Our target was a chemoreceptor zinc-binding domain-containing protein from Gammaproteobacteria, possibly just one domain of the full protein. The site was a helical surface where hydrophobic side chains lay among charged ones, and against it we had a helical minibinder of 74 residues.

The target sequence: MLNRGRGAGEGVACGESEQLNFLEAIEAHVRWKIRLEAYIAGTSEEQLNAEVICKDDQCVLGKWIYGPGGVKYGELHKFVDLKDTHTHFHTSAGNVVRLVDGGDVDGARELLCKGEYAKLSHRIKAKLARLSLQLDED

The starting binder: SKKEEYRRFKEKYAKRFRKLMLKKKEEDGMSEGEFDEMVEDFGDVLVGFRRALEKKGIELSEEEKFFEAMKLFL

Backbone model:
Amino acid sequence: MLNRGRGAGEGVACGESEQLNFLEAIEAHVRWKIRLEAYIAGTSEEQLNAEVICKDDQCVLGKWIYGPGGVKYGELHKFVDLKDTHTHFHTSAGNVVRLVDGGDVDGARELLCKGEYAKLSHRIKAKLARLSLQLDED
Amino acid sequence: SKKEEYRRFKEKYAKRFRKLMLKKKEEDGMSEGEFDEMVEDFGDVLVGFRRALEKKGIELSEEEKFFEAMKLFL
């Protein structure tokens, strides 16, 4: 009763709560694609840094994984699997930025839309769904 | 059971998604393994969204409209 309202208001970000907020995590990852698309197109005012982008512990999901999620669920196979996939997702995001900075805009677009980034993006969403379902059964 | 309900839901719409995506598989030069993974992943995300809505008290009453919306989102 009280926690339902507090869950929505307190610990708003996924990374601050022991509970995995599936929809919030998915939304955050959709925003990553939009951000990278704008960077590729040259319509972003951001100067992205691939070394920062590739870090998997700065985003909302990453803060949860390395924070309260890891404390509570770190030994679950599906959690470890999600963590590994999330690391590779950030690596691929960093690689998109490196391609743009190196002048290979077409290669960056390919990686984002058809390559490893695209595959990991779909995979991370599926692993979030699988983990979320498992946590609800417990 | 709810678990069985989700399994049937996934099976129905993953099969349909697979059929719709055959052209993209060919255009992108996707291996059969990669395509199978994409279809499986889509199905699990679809179940995940349905489950998240049900936790908020929103029952899925129009599966076809939900499927169409999820195709655009994913």

On the target, F22, L23 and I26 formed a greasy patch, while another stretch ran from K119 through R123, A126 and R130 to L133 and D136. Every structure and every effect on binding here came from computation, and none was measured. Each mutant was built on the best design up to that point, which I'll call the reference.

## Mutant 1: E37→I

We began in the binder's second helix with E37→I, replacing a glutamate that formed a salt bridge with the target's R123. The mutant was predicted to associate more readily than the starting design, and it became the reference. The isoleucine packed against R123, and the binder's D41 picked up a salt bridge to that arginine. So the charge at 37 seemed dispensable, perhaps because another acid sat just a turn away.

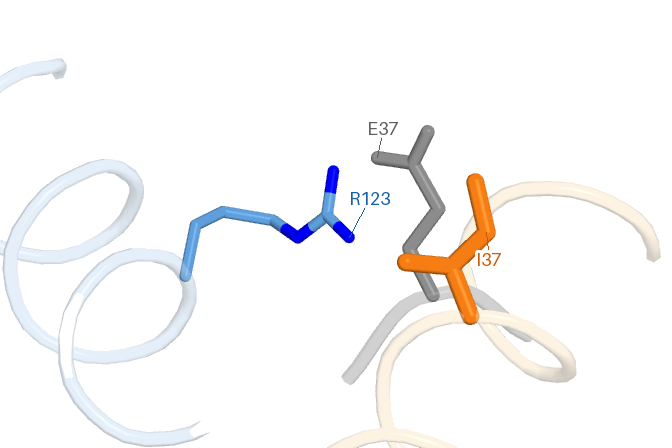
E37→I beside the target's R123, with the old side chain in gray, the new one in orange and target residues in blue. Each close-up shows one of several predicted models, with close polar atoms joined by dashes; the text goes by what most predictions agree on, which may be fewer bonds.

## Mutant 2: D44→Q

Further along that helix came D44→Q. The aspartate lay against the target's R130 and paired with its charge. For this binder, the edit was predicted to hinder binding severely. The mutant could not be placed on the target with confidence, so there were no new contacts to read. Glutamine is longer and neutral, and I'd infer that the short acid had been an anchor.

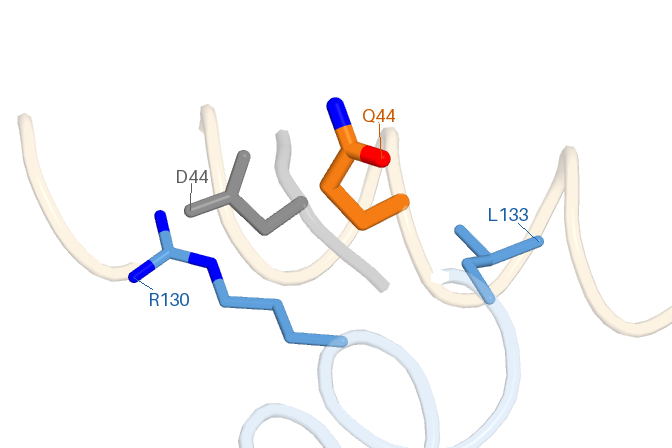
D44→Q with the target's R130 and L133.

## Mutant 3: M38→F

M38→F changed a second-helix methionine that made no consistent contact with the target. The thing to know about this edit is that it strengthened the modelled interaction, and we carried it forward alongside I37. The phenylalanine packed against the target's H122, and the binder's F73 gained contact with the target's K125. A flat, rigid ring plausibly suited the histidine better than a flexible chain had.

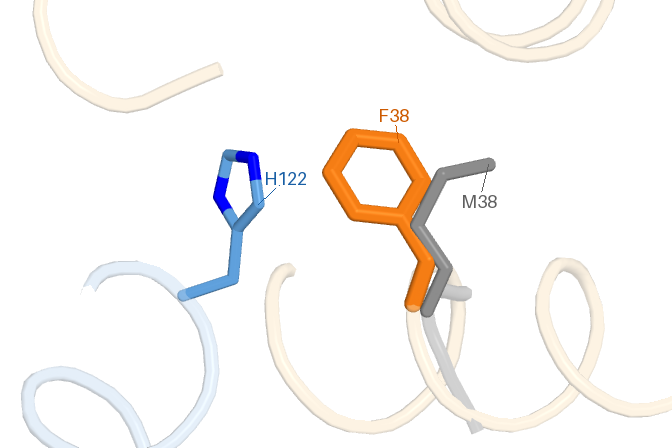
M38→F next to the target's H122.

## Mutant 4: K55→F

Near the end of the second helix, K55→F replaced a lysine that rested on the target's D136 in a salt bridge. This mutant was expected to associate less readily than the reference. The ring touched the target's G5 instead, and the binder's V47 came off the target's L133. Contact with a glycine was probably poor compensation for a charge pair.

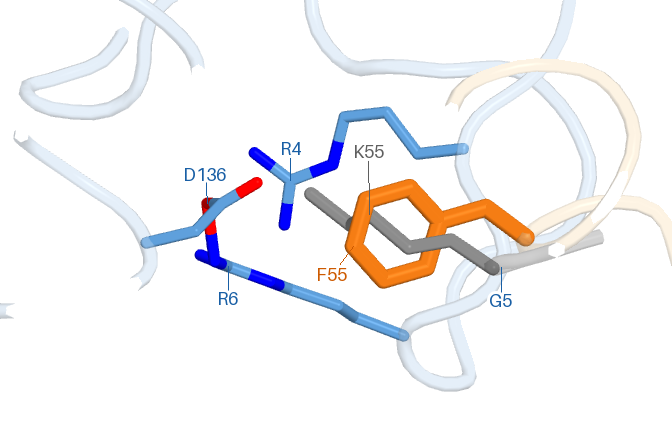
K55→F with the target's R4, G5, R6 and D136.

## Mutant 5: F38→P

With F38→P we returned to the ring that sat on the target's H122. By the prediction, this edit hindered binding badly. The proline had no steady partner, and the whole pose shifted: the binder's D41 lost the target's R123 and A126, while the binder's D36 paired with the target's K127. Proline lacks the backbone hydrogen that a helix needs, so it likely disturbed the helix as well as removing the ring.

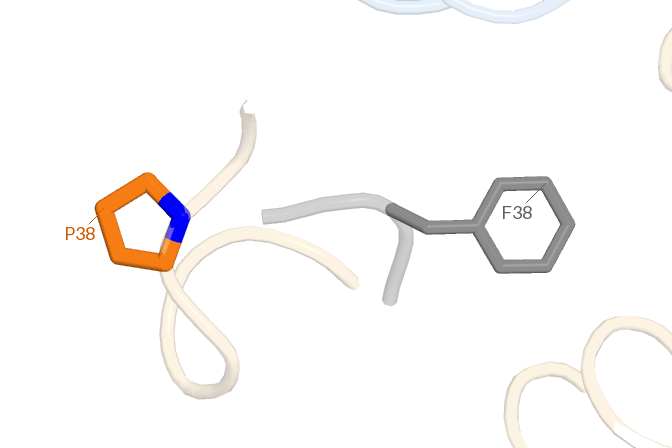
F38→P, with the old binder laid onto the new pose and no target residue near enough to draw.

## Mutant 6: G48→Y

G48→Y put a side chain on a second-helix glycine that only grazed the target's F22 and A129. The edit weakened the computed interaction. The tyrosine reached the target's F22, L23, I26, A129 and S132, and hydrogen-bonded to the backbone of L23. But the binder's F49 lost F22, its A52 and K56 lost L23, and its K24 came close to the like-charged K33 of the target. The ring apparently made its contacts by displacing its neighbors.

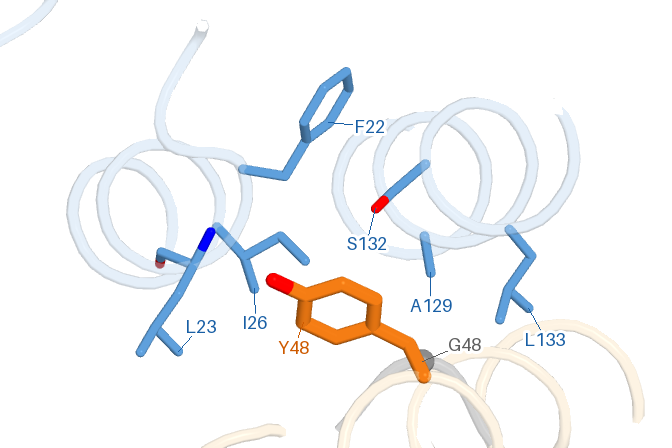
G48→Y among the target's F22, L23, I26, A129, S132 and L133.

## Mutant 7: A52→Y

One turn on, A52→Y replaced an alanine tucked against the target's L23. The mutant was predicted to associate far less readily than the reference. The tyrosine touched both F22 and L23 on the target, but the binder's K56 lost L23, and its F73 left the target's K125 and gained L23. The binder's K24 again approached the target's K33. My reading is that the ring was too big for this close fit.

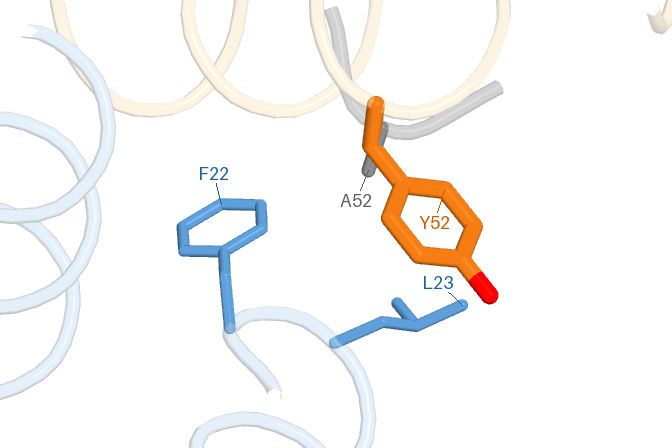
A52→Y against the target's F22 and L23.

## Mutant 8: R51→M

R51→M changed a second-helix arginine that lay on the target's L133 and D136 and formed a salt bridge with the latter. In the model, this edit hindered binding. Methionine still packed on both and added the target's S132, but the salt bridge was gone, as was the contact between the binder's V47 and the target's L133. Arginine offers a greasy stem and a charged tip, and the position seemed to use both.

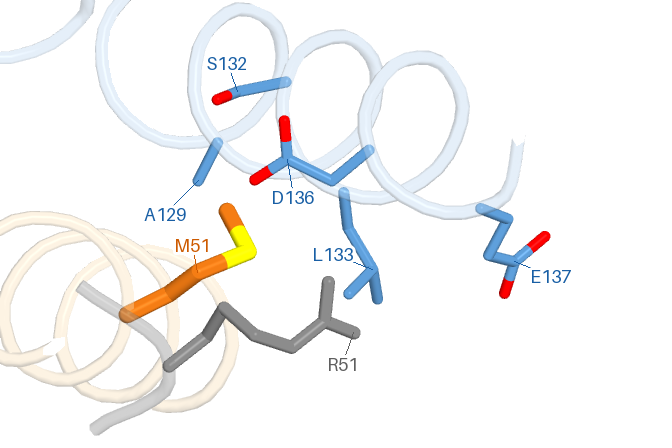
R51→M with the target's A129, S132, L133, D136 and E137.

## Mutant 9: F38→L

F38→L put an aliphatic side chain where the binder's phenylalanine met the target's H122. Its predicted effect was to weaken the interaction. Leucine still touched H122, so the contacts alone didn't explain the drop. Taken with methionine and proline, though, it suggested that the histidine favored a broad aromatic face.

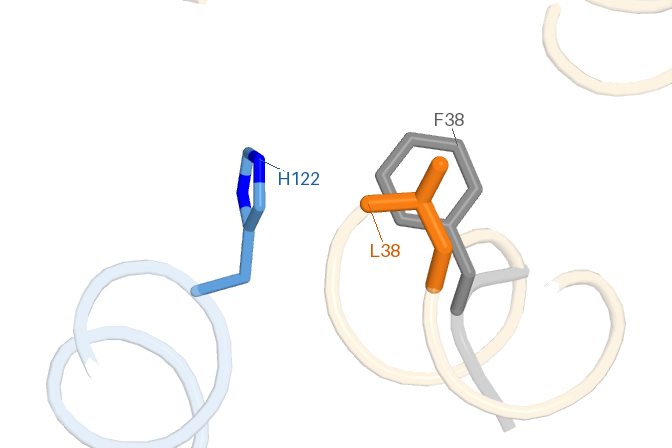
F38→L beside the target's H122.

## Mutant 10: K56→R

At the far end of the second helix, K56→R exchanged a lysine that leaned on the target's L23. This mutant was expected to associate about as readily as the reference, so the lysine stayed. Arginine leaned on L23 too. Presumably either long stem could cover the leucine.

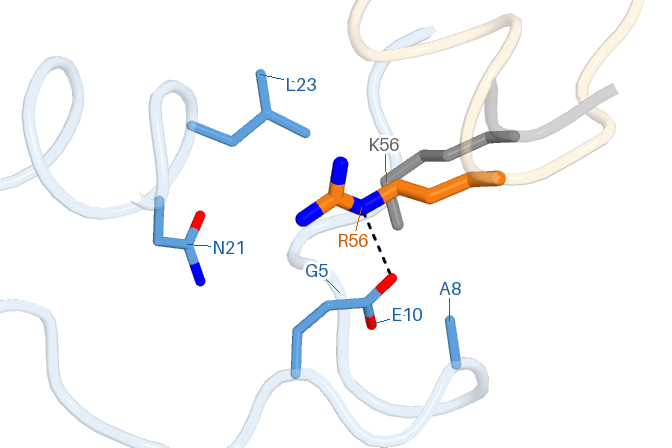
K56→R with the target's G5, A8, E10, N21 and L23.

## Mutant 11: F49→D

F49→D replaced the second-helix phenylalanine that nestled among the target's F22, L23 and I26. For this binder, the change was computed to hinder binding severely. No reliable binding arrangement emerged. Burying a carboxylate against hydrocarbon costs it its water and offers no partner in return, which probably compounded the loss of the ring.

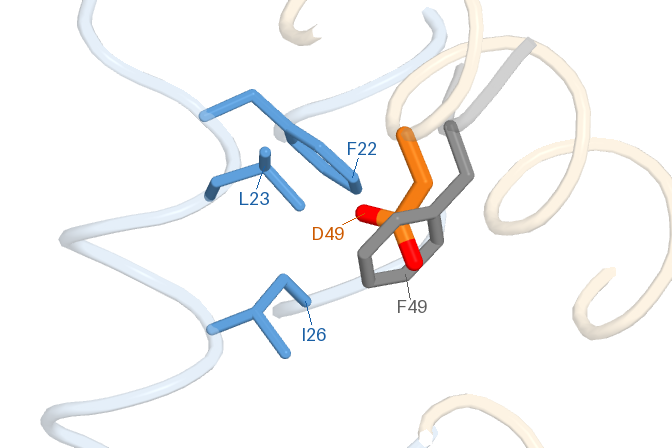
F49→D at the target's F22, L23 and I26.

## Mutant 12: G48→W

G48→W revisited the binder glycine that skimmed the target's F22 and A129. This edit weakened the predicted interaction. Tryptophan spread across the target's F22, L23, I26, A129 and L133 and hydrogen-bonded to S132. Meanwhile the binder's F49 lost F22 and L23, its R51 lost the salt bridge to the target's D136, and its K24 drew near the target's K33. As with tyrosine, bulk here seemed to crowd out more useful contacts.

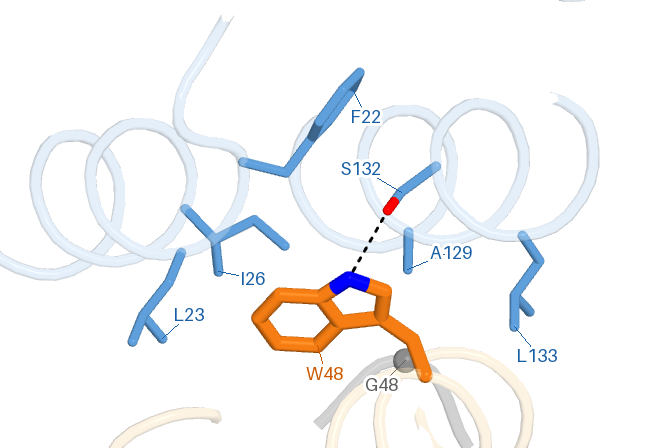
G48→W among the target's F22, L23, I26, A129, S132 and L133.

## Mutant 13: K24→E

In the binder's first helix, K24→E reversed the charge of a lysine that just brushed the target's C113 and H122. The mutant was modelled as associating less readily than the reference. The glutamate found no lasting partner. Elsewhere, the binder's F38 and D41 made new contacts with the target's H122, and the binder's L74 replaced F73 on the target's K125. Those changes gave no clear reason for the result.

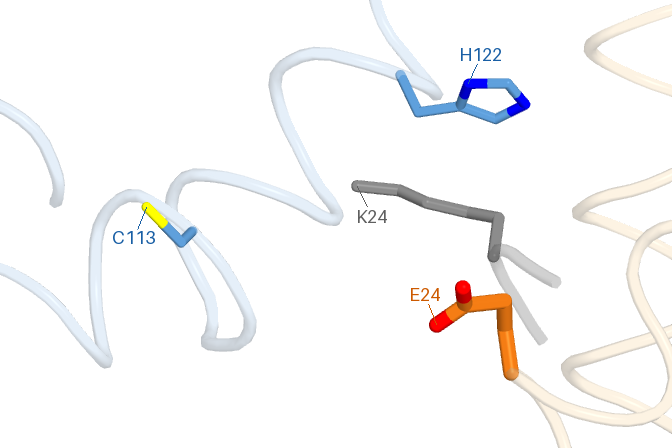
K24→E near the target's C113 and H122.

## Mutant 14: I37→V

I37→V shortened the binder's isoleucine that lay on the target's R123. The edit was predicted to be roughly binding-neutral, and we kept isoleucine. Valine no longer held a steady contact, and the binder's V47 slipped off the target's L133. That suggested the earlier gain at 37 owed more to removing the glutamate than to packing on R123.

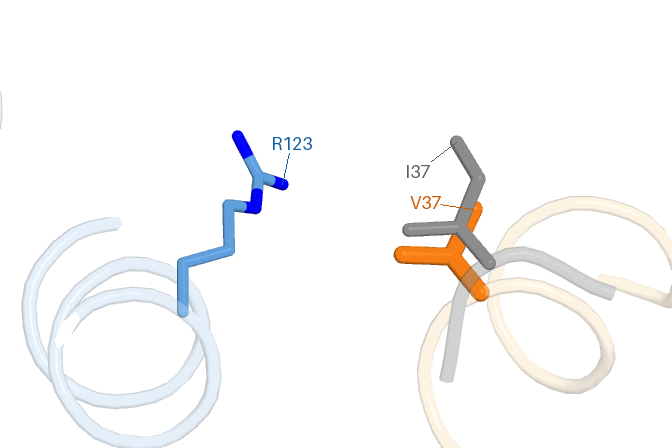
I37→V beside the target's R123.

## Mutant 15: D41→N

In the middle of the second helix, D41→N neutralized an aspartate that packed on the target's A126 and formed salt bridges with R123 and R130. The thing to know about this edit is that it greatly strengthened the predicted interaction, making it the new reference.

Asparagine kept A126 and hydrogen-bonded to R130. In the binder's third helix, L72 gained the target's I26 and a backbone hydrogen bond with K125, while F73 moved from K125 to H122. The binder's I37 let go of the target's R123, and its F49 let go of F22. Perhaps a neutral amide was easier to bury beside A126, or perhaps the resettled third helix mattered more; the mutant couldn't separate the two.

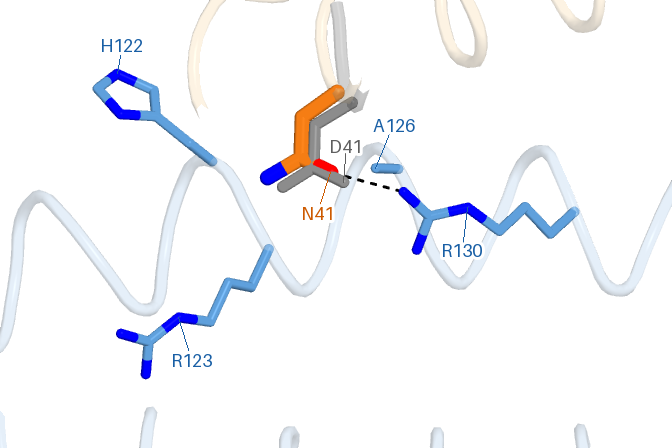
D41→N with the target's H122, R123, A126 and R130.

## Mutant 16: K55→L

K55→L again replaced the binder's lysine that paired with the target's D136. This mutant was predicted to associate far less readily than the new reference. Leucine hardly reached D136. The binder's L72 lost the target's I26 and K125, and its F73 lost H122, although its F49 and F73 made new contacts in the greasy patch. With both phenylalanine and leucine faring worse here, the positive charge was the likely missing ingredient.

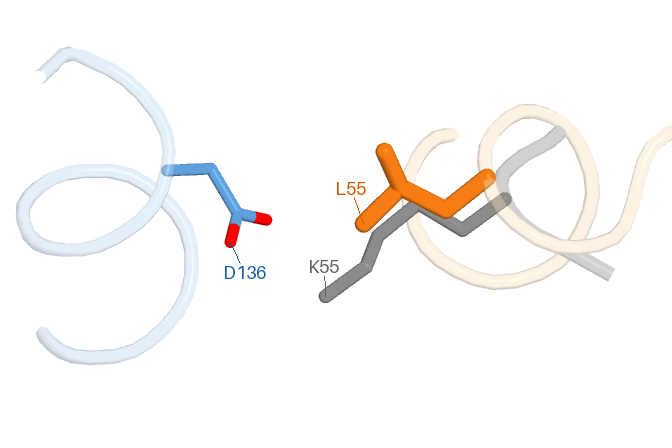
K55→L next to the target's D136.

## The design and its lessons

The best design overall was mutant 15, carrying E37→I/M38→F/D41→N. It was predicted to bind far better than the start, and its modelled interface was a confident one.

Its sequence: SKKEEYRRFKEKYAKRFRKLMLKKKEEDGMSEGEFDIFVENFGDVLVGFRRALEKKGIELSEEEKFFEAMKLFL

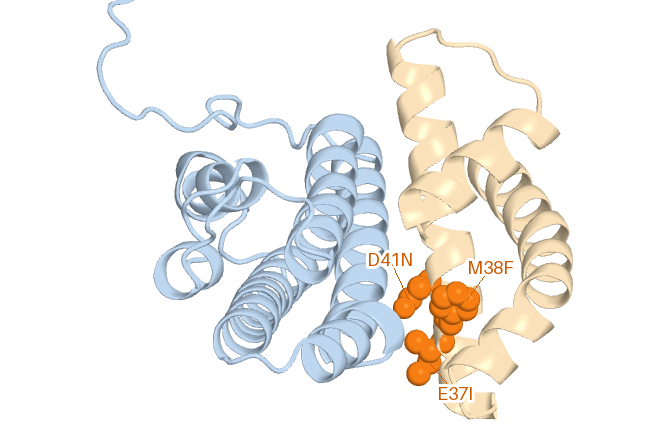
The final complex, with the target in pale blue, the binder in pale orange and the side chains that differ from the start as orange spheres.

So what did this target want? The predictions favored a binder whose second helix carried most of the interface: an aromatic ring at 38 for the target's H122, a neutral amide at 41 for A126 and R130, an acid at 44 for R130, a large hydrophobic residue at 49 for the patch around L23, and positive charges at 51 and 55 for D136. Isoleucine or valine served at binder position 37, and lysine or arginine at 56. The binder's E34, V45, V47 and C-terminal residues also met the target, but were never varied.

The predictions went against large rings at binder positions 48 and 52, proline at 38, and an acid at 49 or 24. They also argued against judging an edit by its new contacts alone. Added contacts could displace useful ones, and while the salt bridges from 44, 51 and 55 appeared worth keeping, those from 37 and 41 were better given up.